# Designing a nanobody against a STAS/SEC14 domain-containing protein

Target, from Desulfosarcina: MQLSEFKAAGNVLTLEVREEIRKARFKAICEDMDRATAALGTVRLVLVMRHYPSFNSAEDFYDDLRFLRLYDHAIDRVAVVCDRFWKDSWVGIFSLFSGIRMQFFEMTQVRAVTRWIQGN

Starting nanobody, numbered sequentially like the target: QVQLVESGGGLVQAGGSLRLSCAASGSISEFSVSGWYRQAPGKQRELVATIGISGIPNYADSVKGRFTISRDNAKNTVYLQMNSLKPEDTAVYYCRHVSLEGFLAPDYWGQGTQVTVSS

Computed backbone of the complex, before any changes:
């Protein structure tokens, strides 16, 4: 299956966010999700969120995650992998995505991400 | 504020057809996912069908080949064509729109429409 924004490995889809997700990319992300969930059913996501200058608040963190709400019927797990600028208080935003198992990781925790996203 | 109004439910004999409609009374974001859910007496609400932003449908296994979801964006309306109905399809059917307008925009749910399939 060909995806424009995600890299797929089985039912695990990886997205890298390096800048604010603007309308055109948001549409492309959703088109990829439509194709992947139709083909695979339930998917698991790895969201690699790198710092960018306009990323300063919990609202910015939510804005990068909000597409998940559209696909809560088909997402099993999400590993959110952030570099050194995340804050513990932002993890509370995960409660807004009920029905999805979400786990926060730092960029250095590659093996832990792999175990989490492939485990039960 | 968006309100969803379902219509088209009713009583039908097994093997028959019904078409459900869900009309939205307000502006729906172009980035929304629409779906139908159902709840039979004594059971948990379950997904029936969704239609994604690109128009790609997804169906529960129990309805594949019998039900068809579609969307008319110009009319802000989502349809569920239900063919070859079985008594097991008896339930209250709910329309759902997931909209991302605003920071904490809620999901929108209709009040439900009863579908009863007699043997």
């Amino acid at each position: 299956m060909q995806l424009s924004e995600f890299k797929a490995a089985g039912n695990v889809l990886t997205l890298e966010v390096r800048e604010e997700i603007r309308k055109a990319r948001f549409k492309a992300i959703c088109e990829d999700m439509d194709r992947a969930t139709a083909a695979l059913g339930t998917v698991r996501l790895v969201l690699v969120m790198r710092h960018y200058p306009s990323f300063n608040s919990a609202e910015d963190f939510y804005d990068d995650l909000r597409f998940l709400r559209l696909y809560d019927h088909a997402i099993d797990r999400v590993a959110v992998v952030c570099d050194r600028f995340w804050k513990d208080s932002w993890v509370g935003i995960f409660s807004l995505f009920s029905g999805i198992r979400m786990q926060f990781f730092e960029m250095t925790q590659v093996r832990a991400v792999t175990r989490w996203i492939q485990g039960n | 504020q968006v309100q969803l109004v379902e219509s088209g439910g009713g009583l039908v004999q097994a093997g028959g057809s019904l078409r459900l409609s869900c009309a939205a009374s307000g502006s729906i974001s172009e980035f929304s996912v629409s779906g139908w859910y159902r709840q039979a007496p004594g059971k948990q609400r379950e997904l029936v069908a969704t239609i994604g932003i690109s128009g790609i449908p997804n169906y529960a296994d129990s309805v594949k080949g019998r039900f068809t979801i579609s969307r008319d964006n110009a009319k802000n309306t989502v349809y569920l064509q239900m063919n070859s109905l079985k008594p097991e399809d008896t339930a209250v059917y709910y329309c759902r729109h997931v909209s991302l307008e605003g920071f904490l925009a809620p999901d929108y749910w209709g009040q439900g429409t009863q579908v009863t399939v007699s043997s």

All structures and binding effects described here are computed, not measured.

## CDR1 and the other binding loops

Round 1 introduces F31Q/L104T/A105F, and the complex is predicted to bind far less tightly than the starting design. Originally, F31 in CDR1 lies against target K23, F26 and K27. In CDR3, L104 meets target L96, and the A105 backbone hydrogen-bonds to target R69. The variant has no reliable pose, so lost hydrophobic packing is only a possible cause. Like any variant that falls behind, it is discarded.

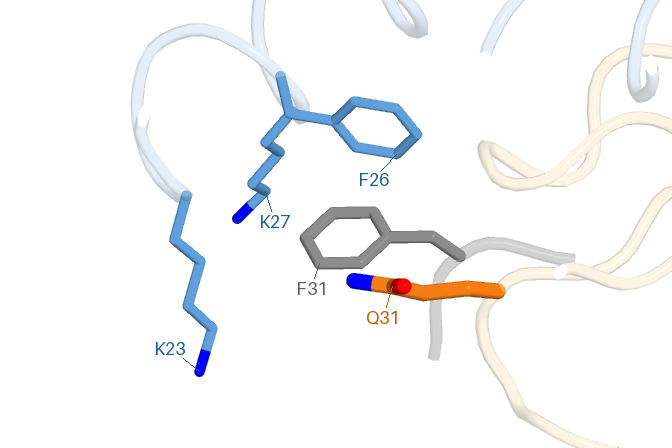
F31Q near target K23, F26 and K27, with the old side chain gray, the new one orange and the target's residues blue. Throughout, dashed lines are the polar contacts of just the one model drawn; the text counts only contacts that most of the models share.

In round 2, the S32M variant shows much poorer predicted binding. S32 in CDR1 only grazes target L70. A long methionine may not fit there, although the model cannot place this variant well enough to tell.

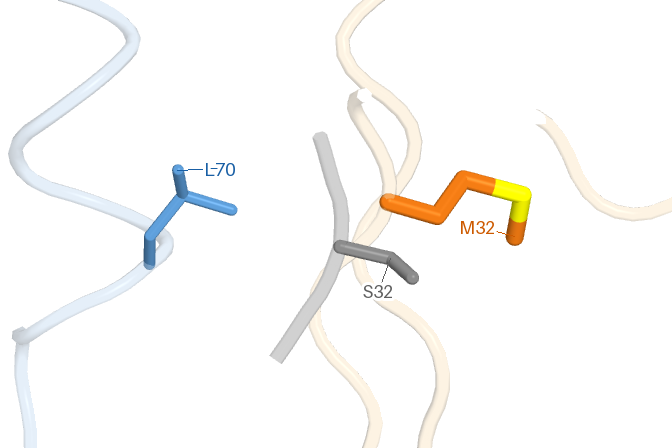
S32M beside target L70.

## CDR2 and the CDR3 loop

Round 3 makes T50D, and the prediction is weaker binding than for the best design so far. T50 in CDR2 rests against target H73. Aspartate trades a methyl group for a charge that may be costly to bury, but no dependable pose supports that explanation.

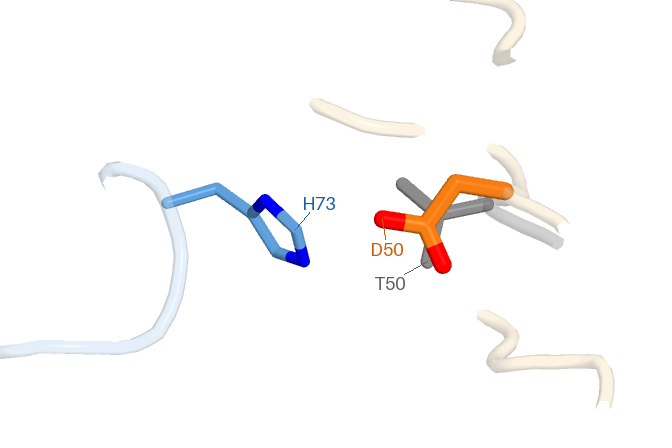
T50D beside target H73.

With G52A/S54D/F103L in place in round 4, the binder is predicted to underperform badly. In CDR2, G52 brushes target D34, while S54 hydrogen-bonds to it through backbone and side chain. F103 in CDR3 contacts target E59 and Y62. The new pose is uncertain. Repulsion between the introduced aspartate and target D34 is plausible, though any of these substitutions could contribute.

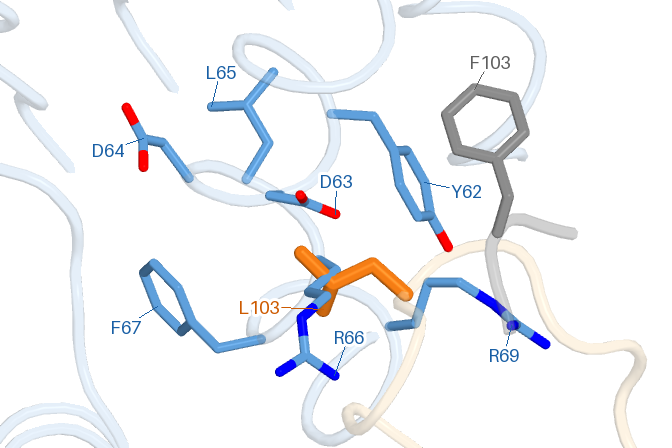
F103L laid onto the earlier pose, near target Y62, D63, R66 and R69.

Round 5 tests R96M/S99R/F103L, all in CDR3, which is expected to come out behind the best design so far. Methionine cannot keep the salt bridge from binder R96 to target D72. Position 99, previously without a steady contact, gains a positive charge, and position 103 again loses its ring. Without a trustworthy pose, these effects cannot be separated.

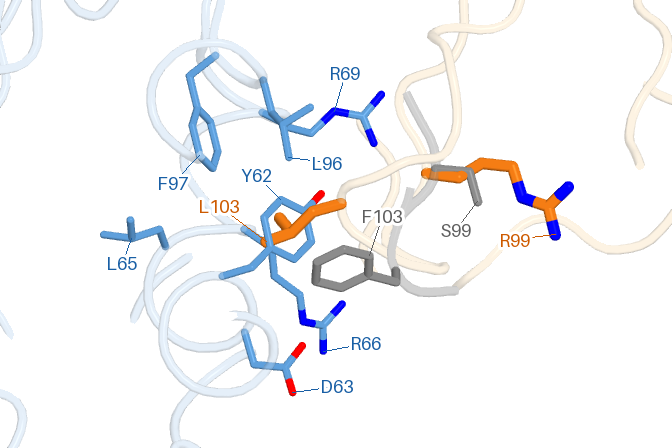
F103L and S99R laid onto the earlier pose, near target Y62, R66, R69 and L96.

In round 6, the I53P/S54E complex is predicted to bind far less tightly. I53 in CDR2 sits against target C30, and its backbone hydrogen-bonds to target D34. Proline has no backbone NH to donate, and glutamate again puts an acid beside D34. Both could disrupt this site, although the variant's position is unresolved.

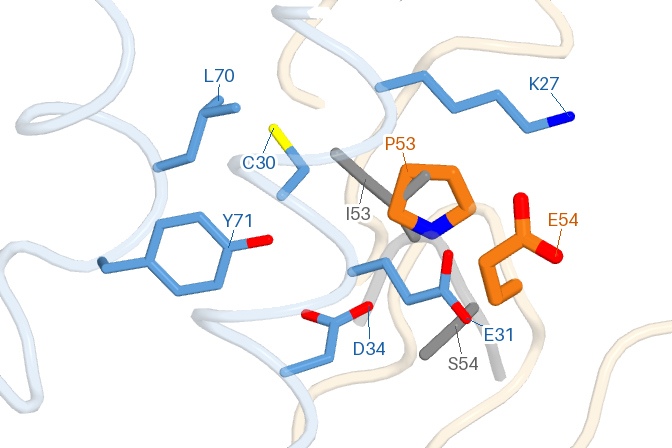
I53P and S54E near target C30, E31, D34 and Y71.

## CDR3 and its flanking contacts

Round 7's S99T variant shows better predicted binding and becomes the best design so far. Serine has no steady target contact, whereas threonine lightly touches target L70. So small a contact hardly explains the gain; the branched side chain may also steady CDR3.

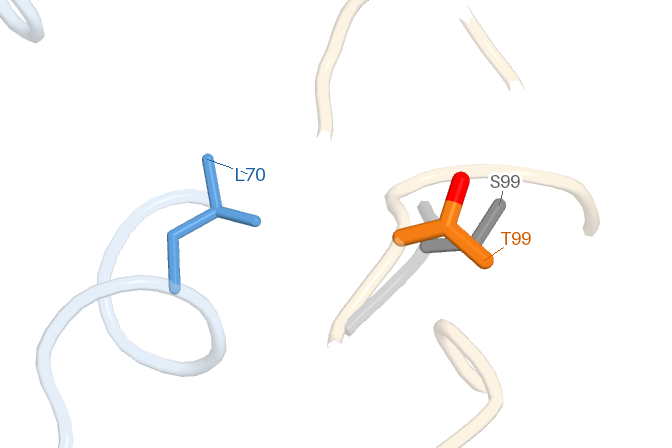
S99T beside target L70.

Round 8 adds T50K/L104D, and computed binding is greatly weakened. Charges replace the side chains that lie against target H73 and L96, respectively, and no reliable pose emerges. Position 50 has now fared poorly with either charge, suggesting a preference for a neutral residue, though lysine is not tested alone.

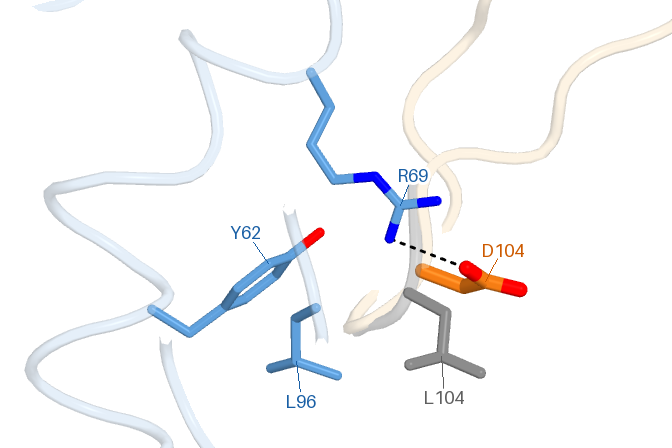
L104D near target Y62, R69 and L96.

With E30T/I53W/D107L in round 9, the binder is predicted to fall far short of the best design so far. Threonine gives up the salt bridge from E30 in CDR1 to target K23. Tryptophan may crowd the space where I53 meets target C30 and L70. D107 in CDR3 only skims target R69 by this stage. The variant's own contacts remain uncertain.

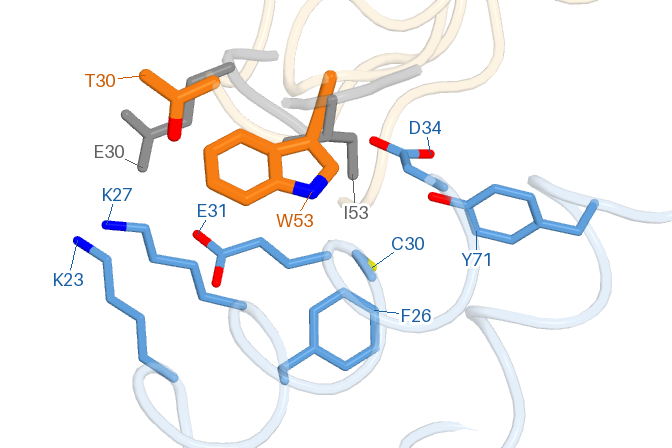
I53W and E30T near target K23, C30, D34 and Y71.

Round 10 tests G52N/I56T/L100K, which should, by prediction, come out far behind. I56 in CDR2 lies along target D34 and R35, with G52 nearby, and L100 in CDR3 nestles among target F26, R66 and L70. Lysine would bring a positive charge to a partly hydrophobic site beside an arginine. That is a plausible liability, but there is no dependable pose to confirm it.

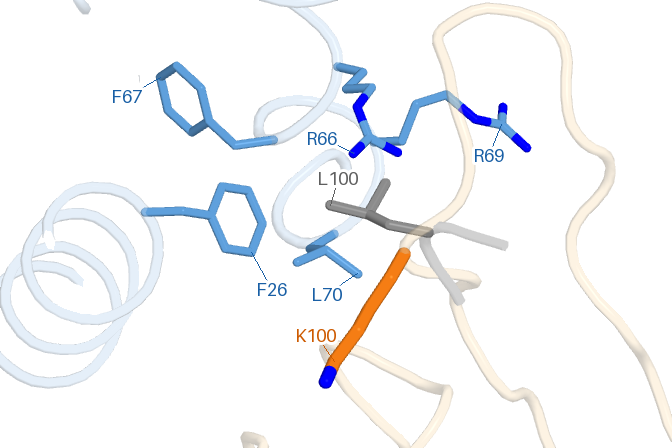
L100K laid onto the earlier pose, near target F26, R66, R69 and L70.

## The CDR2 backbone and position 100

In round 11, the I53V/D107T complex is predicted to bind far more tightly, and both substitutions are carried forward. V53 keeps the contacts with target C30 and D34, and exchanges target L70 for packing and a backbone hydrogen bond with target Y71. T107 hydrogen-bonds to target R69.

The backbones of binder G55 and I56 now also bond to target D34, and binder S54 reaches target E31. Some contacts go, including the bond from the L100 backbone to target R66. The smaller valine may let CDR2 settle closer, but neither substitution is isolated.

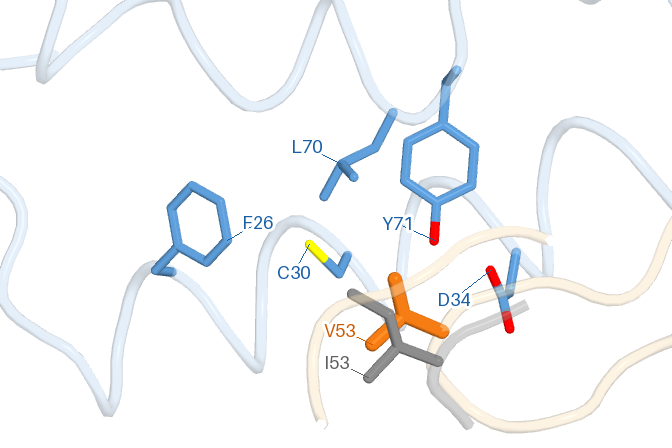
I53V near target C30, D34, L70 and Y71.

Round 12's N58I/L100W variant shows poorer predicted binding. In CDR2, I58 trades asparagine's hydrogen bond to the target T37 backbone for packing against target T37 and A38. W100 still meets target F26 and R66, and regains the backbone bond to R66. However, binder I56, G102 and A105 lose backbone bonds to target D34, R66 and R69, respectively. Despite new contacts elsewhere, the bulky ring may be displacing the loops.

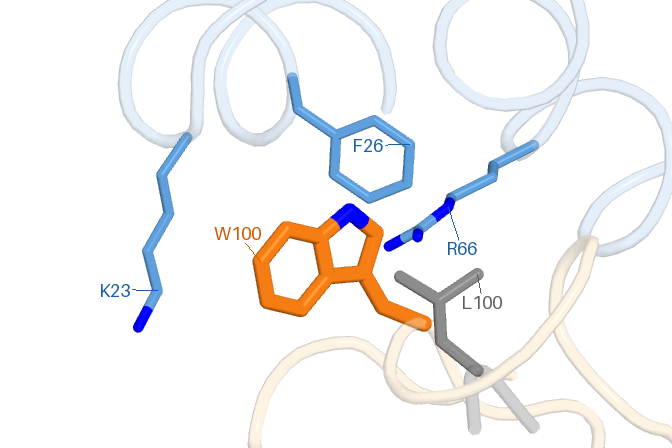
L100W near target K23, F26 and R66.

Round 13 makes S32T/L100A/L104G, and predicted binding is sharply weakened. T32 grazes target L70 as serine does. A100 contacts target F26, R66 and L70, with a backbone bond to R66. Glycine removes the packing of L104, now against target Y62, and may loosen CDR3. Binder V53 also loses its hold on target Y71.

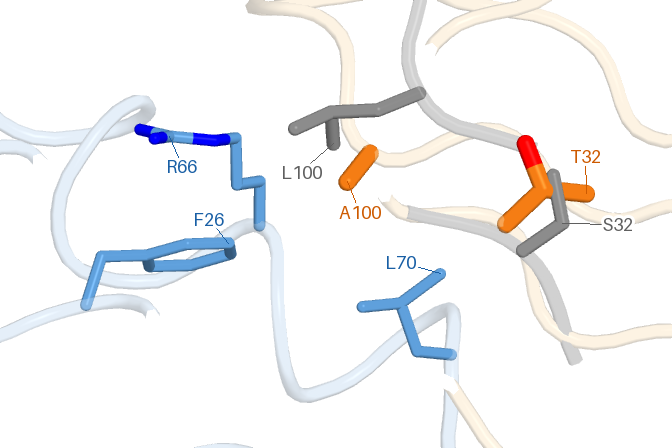
L100A and S32T near target F26, R66 and L70.

With S32T/N58I/L100A in round 14, the binder is predicted to outperform the best design so far and replaces it. I58 covers target T37 and A38, while A100 fits against target F26 and L70 and bonds through its backbone to target R66. Binder V98 regains target R69, binder S54 leaves target E31, and T32 has no steady contact.

All these substitutions appear in rounds 12 or 13, which points to L100W and L104G as the likely liabilities there. No single one can claim the gain here.

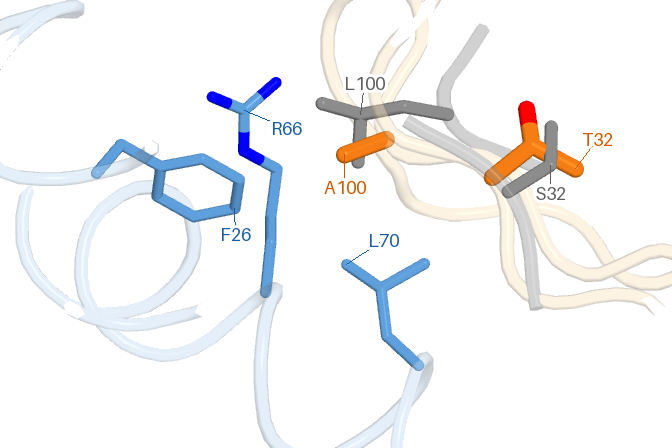
L100A and S32T, in the variant carrying N58I, near target F26, R66 and L70.

## CDR3 along target Y62 to D72

Round 15 tests I58F/R96H/L104F, which is expected to come out far behind the best design so far. F58 contacts target H73 instead of T37 and A38, and H96 loses the salt bridge to target D72. F104 keeps target Y62 and adds target L96. Meanwhile, binder V53 loses target Y71, and the G55 backbone loses target D34. Extra aromatic packing apparently cannot offset these losses.

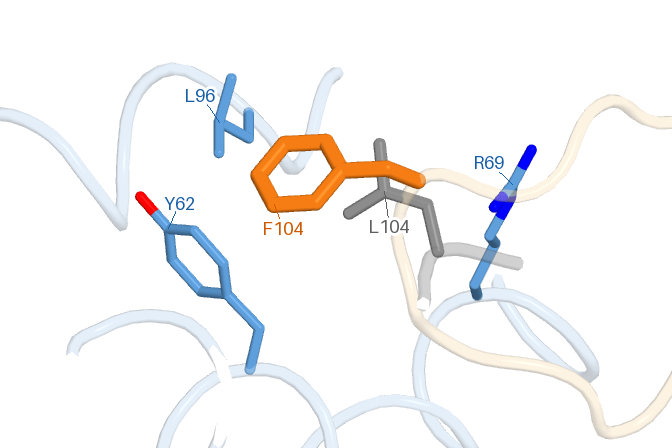
L104F near target Y62, R69 and L96.

In round 16, the G55H/G102N/A105H complex is predicted to bind far less tightly. The glycines' backbone bonds, from G55 to target D34 and G102 to target R66, give way to glancing contacts. H105 replaces packing with a backbone bond to target R69, but binder V53 loses target Y71 and binder I56 loses its bond to target D34. The loops may need glycine's small size and conformational freedom.

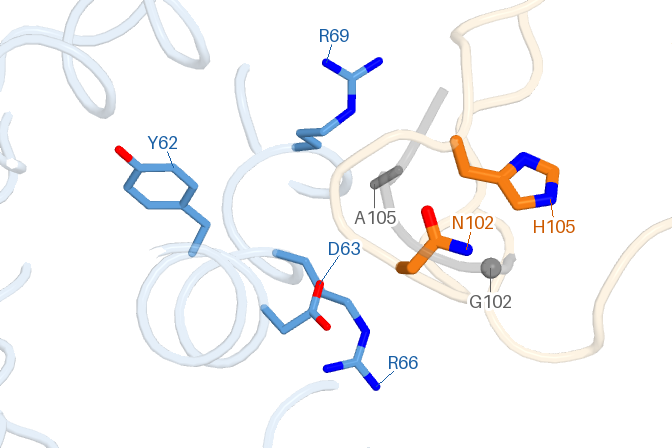
A105H and G102N near target Y62, D63, R66 and R69.

## The interface as a whole

The best design overall comes from round 14. It carries S32T/I53V/N58I/S99T/L100A/D107T and is predicted to bind far better than the start, with a confidently modelled interface.

Final nanobody: QVQLVESGGGLVQAGGSLRLSCAASGSISEFTVSGWYRQAPGKQRELVATIGVSGIPIYADSVKGRFTISRDNAKNTVYLQMNSLKPEDTAVYYCRHVTAEGFLAPTYWGQGTQVTVSS

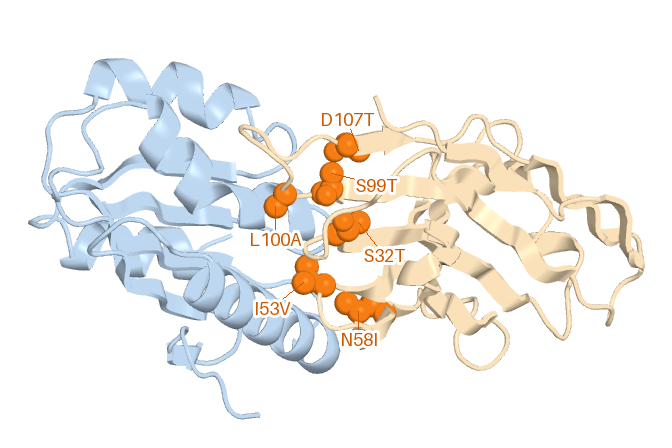
The final complex, with the target pale blue, the binder pale orange and side chains that differ from the start as orange spheres.

The predictions favor a CDR2 whose backbone, from V53 to I56, hydrogen-bonds to target D34, helped by the S54 hydroxyl and a glycine at 55. Modest hydrophobic side chains suit the surrounding surface: binder V53 against target C30 and Y71, and binder I58 against target T37 and A38.

In CDR3, they favor threonine at 99, a small A100 against target F26 and L70, glycine at 102 beside target R66, leucine at 104 against target Y62, and a T107 hydrogen bond to target R69. The best design also retains binder F31 against target F26 and salt bridges from binder E30 and R96 to target K23 and D72.

The predictions disfavor methionine at binder position 32, charges at 50, acids at 54, proline or tryptophan at 53, lysine or tryptophan at 100, and replacing L104 or the loop glycines. Most of these preferences are inferred from combined substitutions; only S32M, T50D and S99T are tested alone.